# Mutating a nanobody against a RelE/ParE family toxin

The target is a type II toxin-antitoxin system RelE/ParE family toxin from Flavobacterium.

Target sequence: MARRLIWSVESRNSRKNIFDYWNNRNKSKVYSRKQNLLFNTNLKIVVQLPELGKPTFRKDSKFIIISHFEIIYKITPDEIVVLDIWDTRQKPQDFPIK

Starting nanobody, numbered sequentially along the chain: QVQLQESGGGLVQAGGSLRLSCAASGTIFSINIMGWYRQAPGKERELVASIFRSGLTEYADSVKGRFTISRDNAKNTVYLQMNSLKPEDTAVYYCAVDVNPNGNLGSSYEYWGQGTQVTVSS

Predicted complex (target, then binder):
Amino acid sequence: MARRLIWSVESRNSRKNIFDYWNNRNKSKVYSRKQNLLFNTNLKIVVQLPELGKPTFRKDSKFIIISHFEIIYKITPDEIVVLDIWDTRQKPQDFPIK
Amino acid sequence: QVQLQESGGGLVQAGGSLRLSCAASGTIFSINIMGWYRQAPGKERELVASIFRSGLTEYADSVKGRFTISRDNAKNTVYLQMNSLKPEDTAVYYCAVDVNPNGNLGSSYEYWGQGTQVTVSS
Repeated sequence: MARRLIWSVESRNSRKNIFDYWNNRNKSKVYSRKQNLLFNTNLKIVVQLPELGKPTFRKDSKFIIISHFEIIYKITPDEIVVLDIWDTRQKPQDFPIK
Repeated sequence: QVQLQESGGGLVQAGGSLRLSCAASGTIFSINIMGWYRQAPGKERELVASIFRSGLTEYADSVKGRFTISRDNAKNTVYLQMNSLKPEDTAVYYCAVDVNPNGNLGSSYEYWGQGTQVTVSS
């Protein structure tokens, strides 16, 4: 059976903050909905081929590029866990920690 | 080019506390993950704690409840507060980061500090 795809609480918050930024800038949810579809489509591929991602200093974690976003995920025997998502078109100060 | 400066190691009695610091400097667009590894003589390097831009933290089971990782994004610095230290915590502690230096997609690289010795005596 394929691994389950799980979004951590933190990654869901990061995604929401990213979409809030673009929704406000664009005055529309169209762009964010399109990007979310790309996330879901590409993460299905990661579930099938989890070693496709680029390495990090964490041995159990890799990242992939989707559009202008980078998504880091952890590989366990049963799950692919999305740990964080980074929008390369936003300055780091636009994503406060906590 | 990124440089890591570690500090806060030293000798401490069992039950004591230390706070490790690691500051990143250089060409930095974003620091995506920060963390601490340790390596005791004759043992494999192990991940102690990590913290993400999102605030997610993860800890090795052996340090949960005793160690706390935090980061200060304004200073590009990660901290490891180590309480209730035990002799088995004796190791060289290495700071590690994943940094995007220029904001380009896929340009994230890992950088490692030189290590700081922590010695916990009985």

All structures and outcomes here are computed predictions, not experimental measurements.

## 1. G35A + N100G

This mutant scores far below the starting nanobody, our first baseline. G35 in CDR1 originally grazes target F57, and N100 in CDR3 grazes target E70. The mutant cannot be placed reliably on the toxin, so contacts offer no explanation.

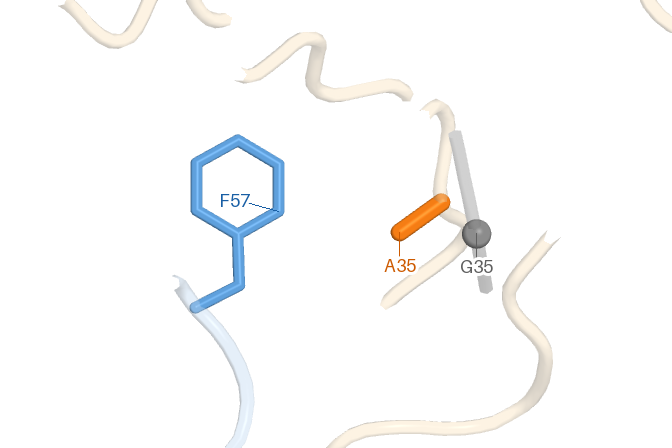
G35A beside target F57, with the old side chain gray, the new one orange and target residues blue. The close-ups each come from a single predicted structure, whose polar contacts are dashed; the text follows the consensus of the predictions, so the two can differ.

## 2. I33F + S50D + N100D + E110D

Computed binding goes down. F33 gains target R58 but loses target W86, while D50 turns a hydrogen bond with R58 into a salt bridge. D110 gains a hydrogen bond to the target's F57 backbone as binder D98 loses its own, and D100 makes no lasting contact. The gains apparently fail to cover the losses.

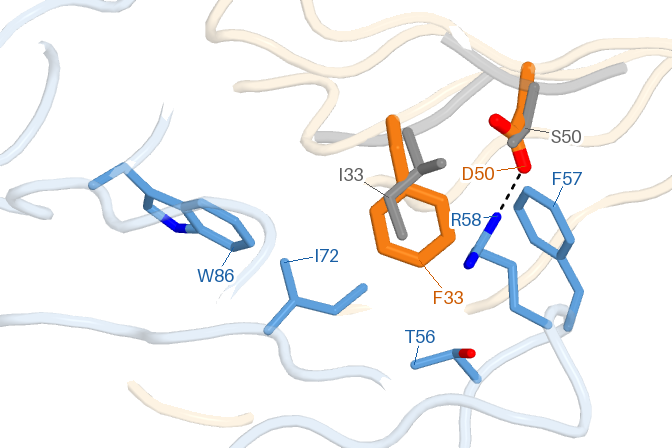
I33F and S50D with target T56, F57, R58, I72 and W86.

## 3. F29H + N32R

The modelled interface improves, making this the new baseline. In CDR1, H29 gives up contact with target P92. Position 32 leaves target W86, and its long, positive arginine lies against target F63 and I72 and forms a salt bridge with E70. That pairing is the likelier source of the gain.

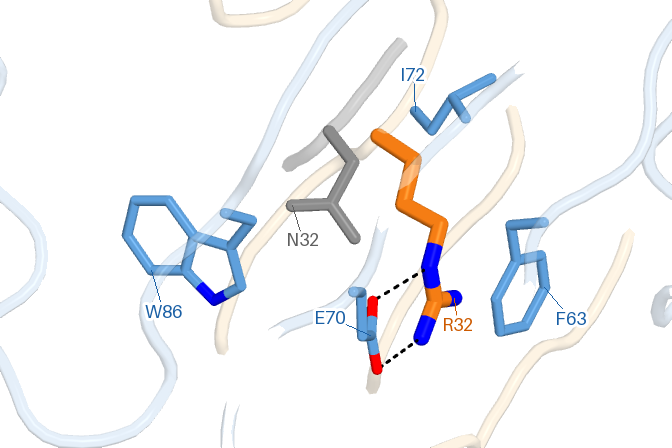
N32R with target F63, E70, I72 and W86.

## 4. R32K + G35A + R53T + S54A

The mutant underperforms badly in silico. K32 keeps the salt bridge to target E70 but loses F63, suggesting that charge is only part of arginine's value. A35 presses against target F57, and in CDR2 the backbones of T53 and A54 hydrogen-bond to target D84. No single culprit can be isolated.

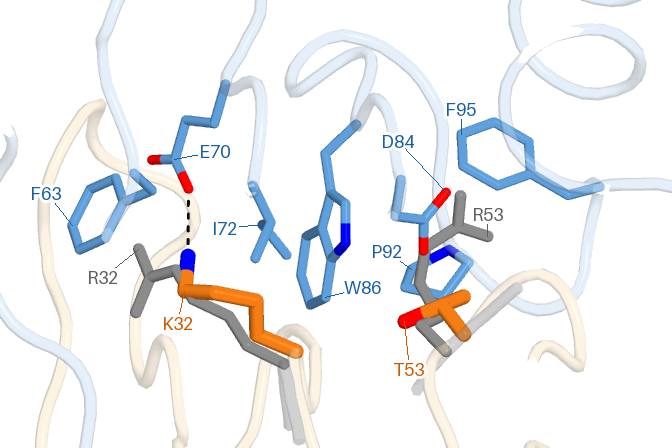
R53T and R32K amid target F63, E70, I72, D84 and W86.

## 5. I33E + S54G

Computed binding goes up, and both mutations join the baseline. E33 trades isoleucine's contacts with target T56 and I72 for a hydrogen bond to the F57 backbone, plausibly a more specific anchor. G54 only brushes target D84 and W86, while neighbouring binder R53 gains a salt bridge to target E70.

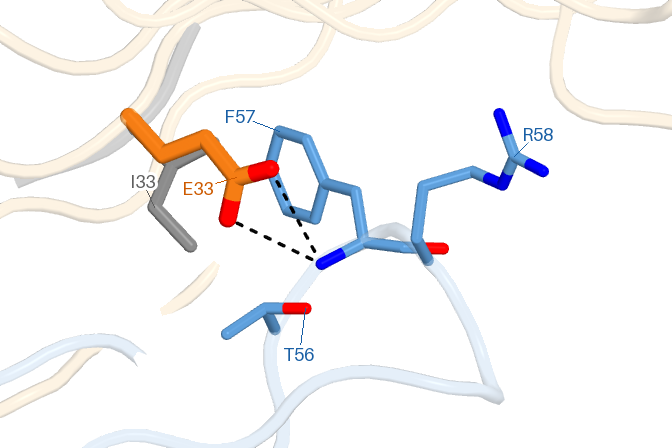
I33E near target T56, F57 and R58, with the old binder laid onto the new pose.

## 6. G35V + R53F + Y59A + D98W

The modelled interface deteriorates sharply. F53 touches target W86, P92 and F95 but forfeits the E70 salt bridge. V35 and W98 add bulk around target F57, which binder L47 stops touching, and position 59 stays out of contact. Crowding and the lost charge may outweigh the extra hydrophobic surface.

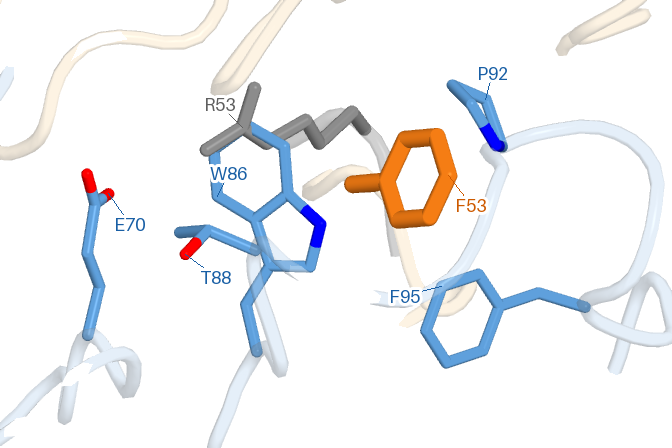
R53F with target E70, W86, P92 and F95.

## 7. G35S + S50G + F52Q + D98G

This combination scores far below the baseline, and the pose shifts. Q52 hydrogen-bonds to target T56 and S61, but S35 and G50 only skim target F57, and G98 and framework Y37 lose it altogether. Stripping the cover from this aromatic ring probably hurts, as may R53's lost bridge to target E70.

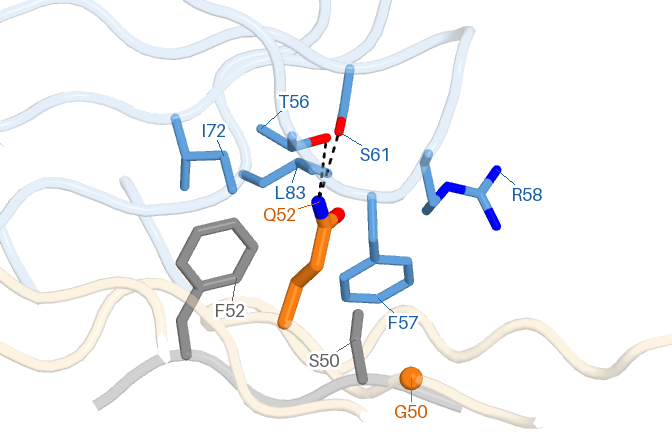
F52Q and S50G near target T56, F57, R58, S61 and I72.

## 8. R32N + E33T

Computed binding falls steeply. The shorter, neutral N32 loses target F63 and the E70 salt bridge. T33 still touches target F57, but without the backbone hydrogen bond. Binder D98 picks up a bond to that backbone, apparently too little to compensate.

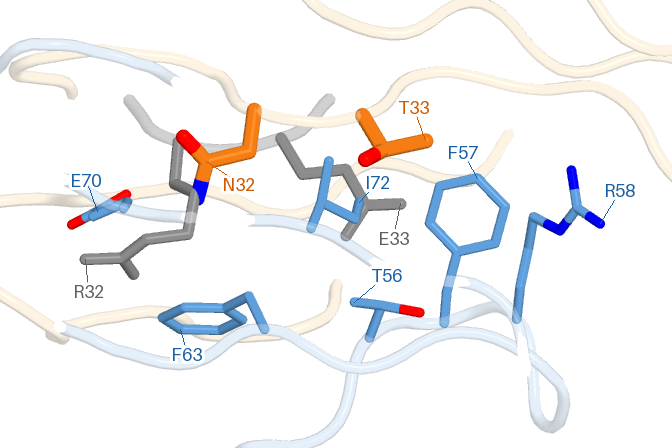
E33T and R32N near target F57, F63 and E70.

## 9. Y59R + L105H

The mutant underperforms in silico. Position 59 has no persistent contact as either residue. In CDR3, H105 keeps target I65 but swaps T88 for S67 and H68, and its polar ring may suit I65 less well than leucine does.

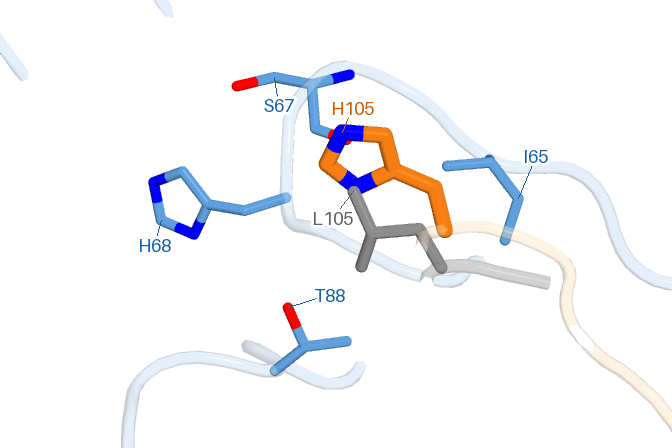
L105H with target I65, S67, H68 and T88.

## 10. R32F + S50F

The modelled interface deteriorates drastically, leaving no trustworthy pose. Phenylalanine cannot reproduce R32's salt bridge to target E70, and a ring replacing the small S50 might crowd target F57. Both explanations remain guesses.

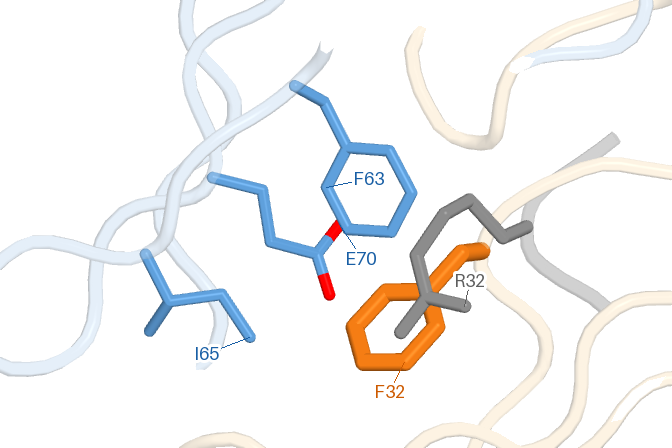
R32F beside target F63, I65 and E70.

## 11. A96M + L105H

Computed binding drops a long way, and the nanobody shifts position. M96 touches target F57, as alanine did, but binder E33 and L47 lose that residue, perhaps displaced by the added bulk. H105 exchanges target I65 and T88 for a backbone hydrogen bond to target K54.

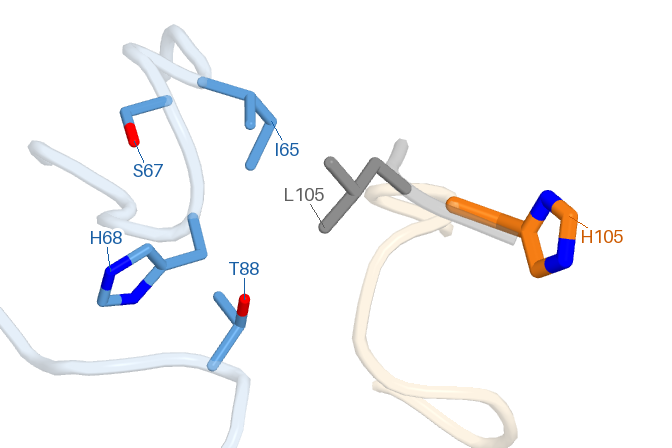
L105H near target I65, S67, H68 and T88.

## 12. E33D + G54S

This pair scores far below the baseline. D33 keeps the negative charge but, one carbon shorter, misses the hydrogen bond to the target's F57 backbone. S54 gains a bond to target D84. Since serine was also present before mutant 5, the result hints that glutamate's reach matters.

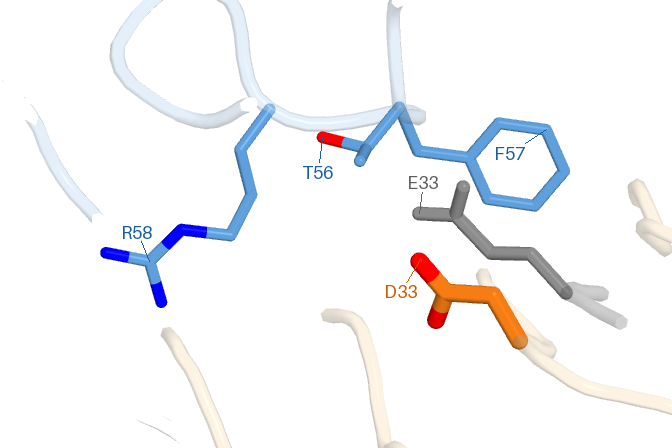
D33 replacing glutamate (E33D) beside target T56, F57 and R58.

## 13. E58R + V97I

The modelled interface deteriorates. Binder E58 in CDR2 forms a salt bridge with the target's R58, so the mutation brings like charges together. Repulsion probably outweighs the new hydrogen bond to target S61. Position 97 only grazes target F57 either way.

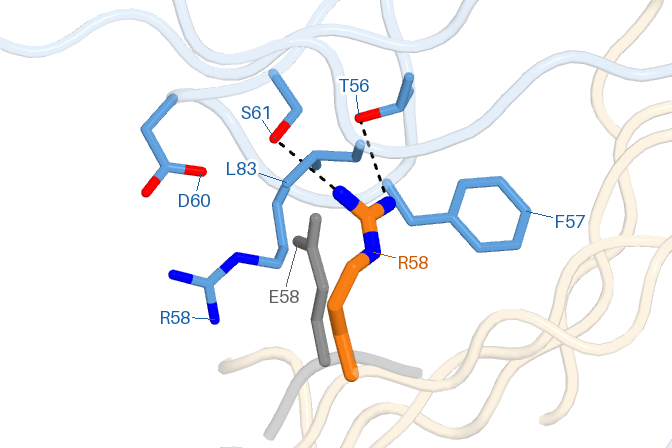
E58R with target R58, D60 and S61.

## 14. E58A + D98A

Computed binding is essentially unchanged, and the baseline stays. A58 still touches target R58 without a salt bridge, and A98 still touches target F57. The bridge looks dispensable, unless the change at 98 masks its loss.

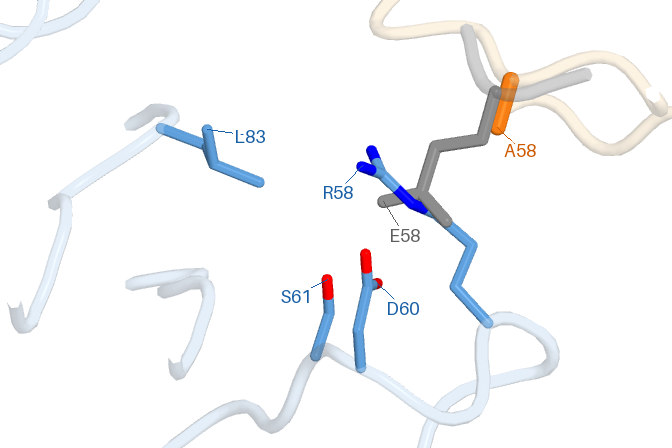
E58A with target R58, D60, S61 and L83.

## 15. E58D + D98L + N102D + G106T

The mutant outperforms the baseline in silico and replaces it. D58 preserves the bridge to target R58, and D102 makes no stable contact. Hydrophobic L98 covers target T56 as well as F57, while T106 trades a backbone hydrogen bond to target K54 for close contact with K54 and I65. Snugger CDR3 packing is a plausible cause, though no mutation is tested alone.

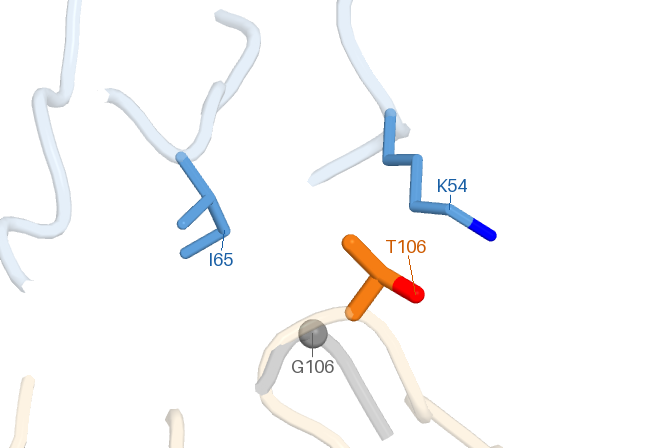
G106T with target K54 and I65.

## 16. R32H + E33R + L56V + E110R

Computed binding plunges, and no dependable pose emerges. The mutations remove the arginine paired with target E70, reverse two negative charges beside target F57, and shorten the leucine resting on target I72 and L83. Any of these could contribute.

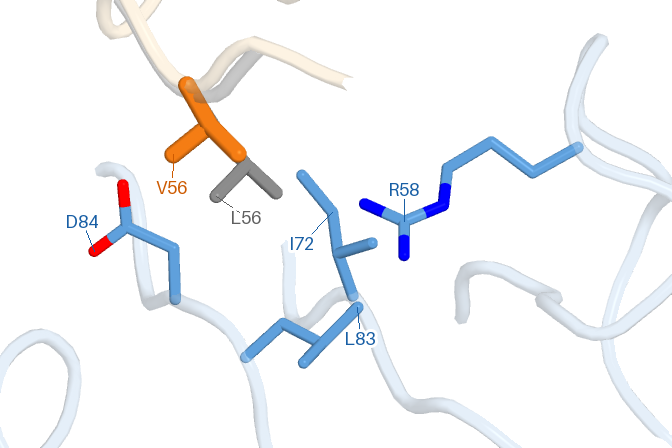
L56V near target R58, I72, L83 and D84, with the variant laid onto the earlier design's pose.

## 17. G35R + G54K

This mutant scores far below the baseline, with its placement unresolved. Long, positive side chains replace glycines that lie close to target F57 and W86, respectively. Lack of room is a reasonable but unconfirmed explanation.

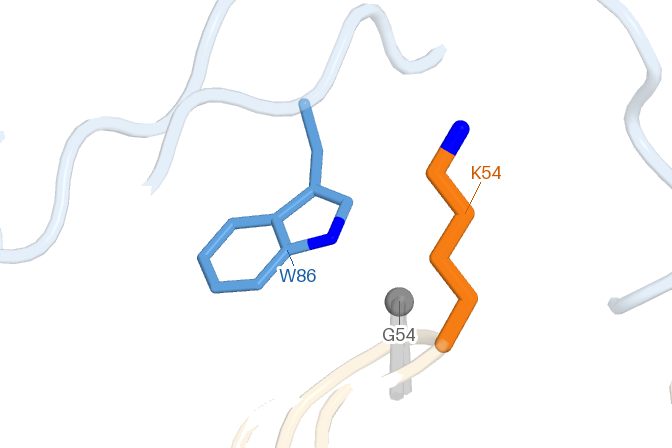
G54K beside target W86.

## What the target wants

The best design is mutant 15, which carries F29H + N32R + I33E + S54G + E58D + D98L + N102D + G106T. It scores far above the start, with a confidently predicted interface.

Final sequence: QVQLQESGGGLVQAGGSLRLSCAASGTIHSIREMGWYRQAPGKERELVASIFRGGLTDYADSVKGRFTISRDNAKNTVYLQMNSLKPEDTAVYYCAVLVNPDGNLTSSYEYWGQGTQVTVSS

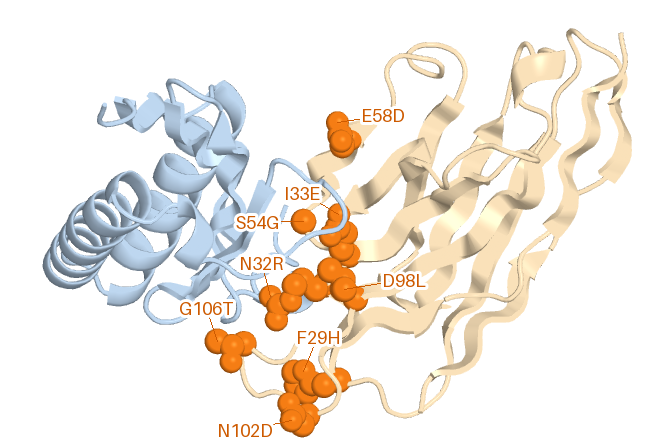
The final complex, with the target pale blue, the binder pale orange and side chains that differ from the start as orange spheres.

The predictions favor a close fit around target F57, supplied by binder Y37, L47, S50, A96, L98 and E110, with a glutamate at 33 long enough to bond to the F57 backbone. They also favor arginines at binder positions 32 and 53 facing target E70, with R32 also lying against target F63 and R53 against W86.

Around that core, the preferred design uses hydrophobic F52 and L56 against target I72, and L105 and T106 against target I65. Opposite target R58, an acidic residue suits binder position 58, and alanine appears tolerable.

The changes to avoid appear to be a positive charge at 58, shorter side chains at 32 or 33, histidine at 105, and bulk at 50 or 96. Every mutant that replaces G35 also fares much worse in silico. Because mutations always come in groups, these single-position preferences remain inferences.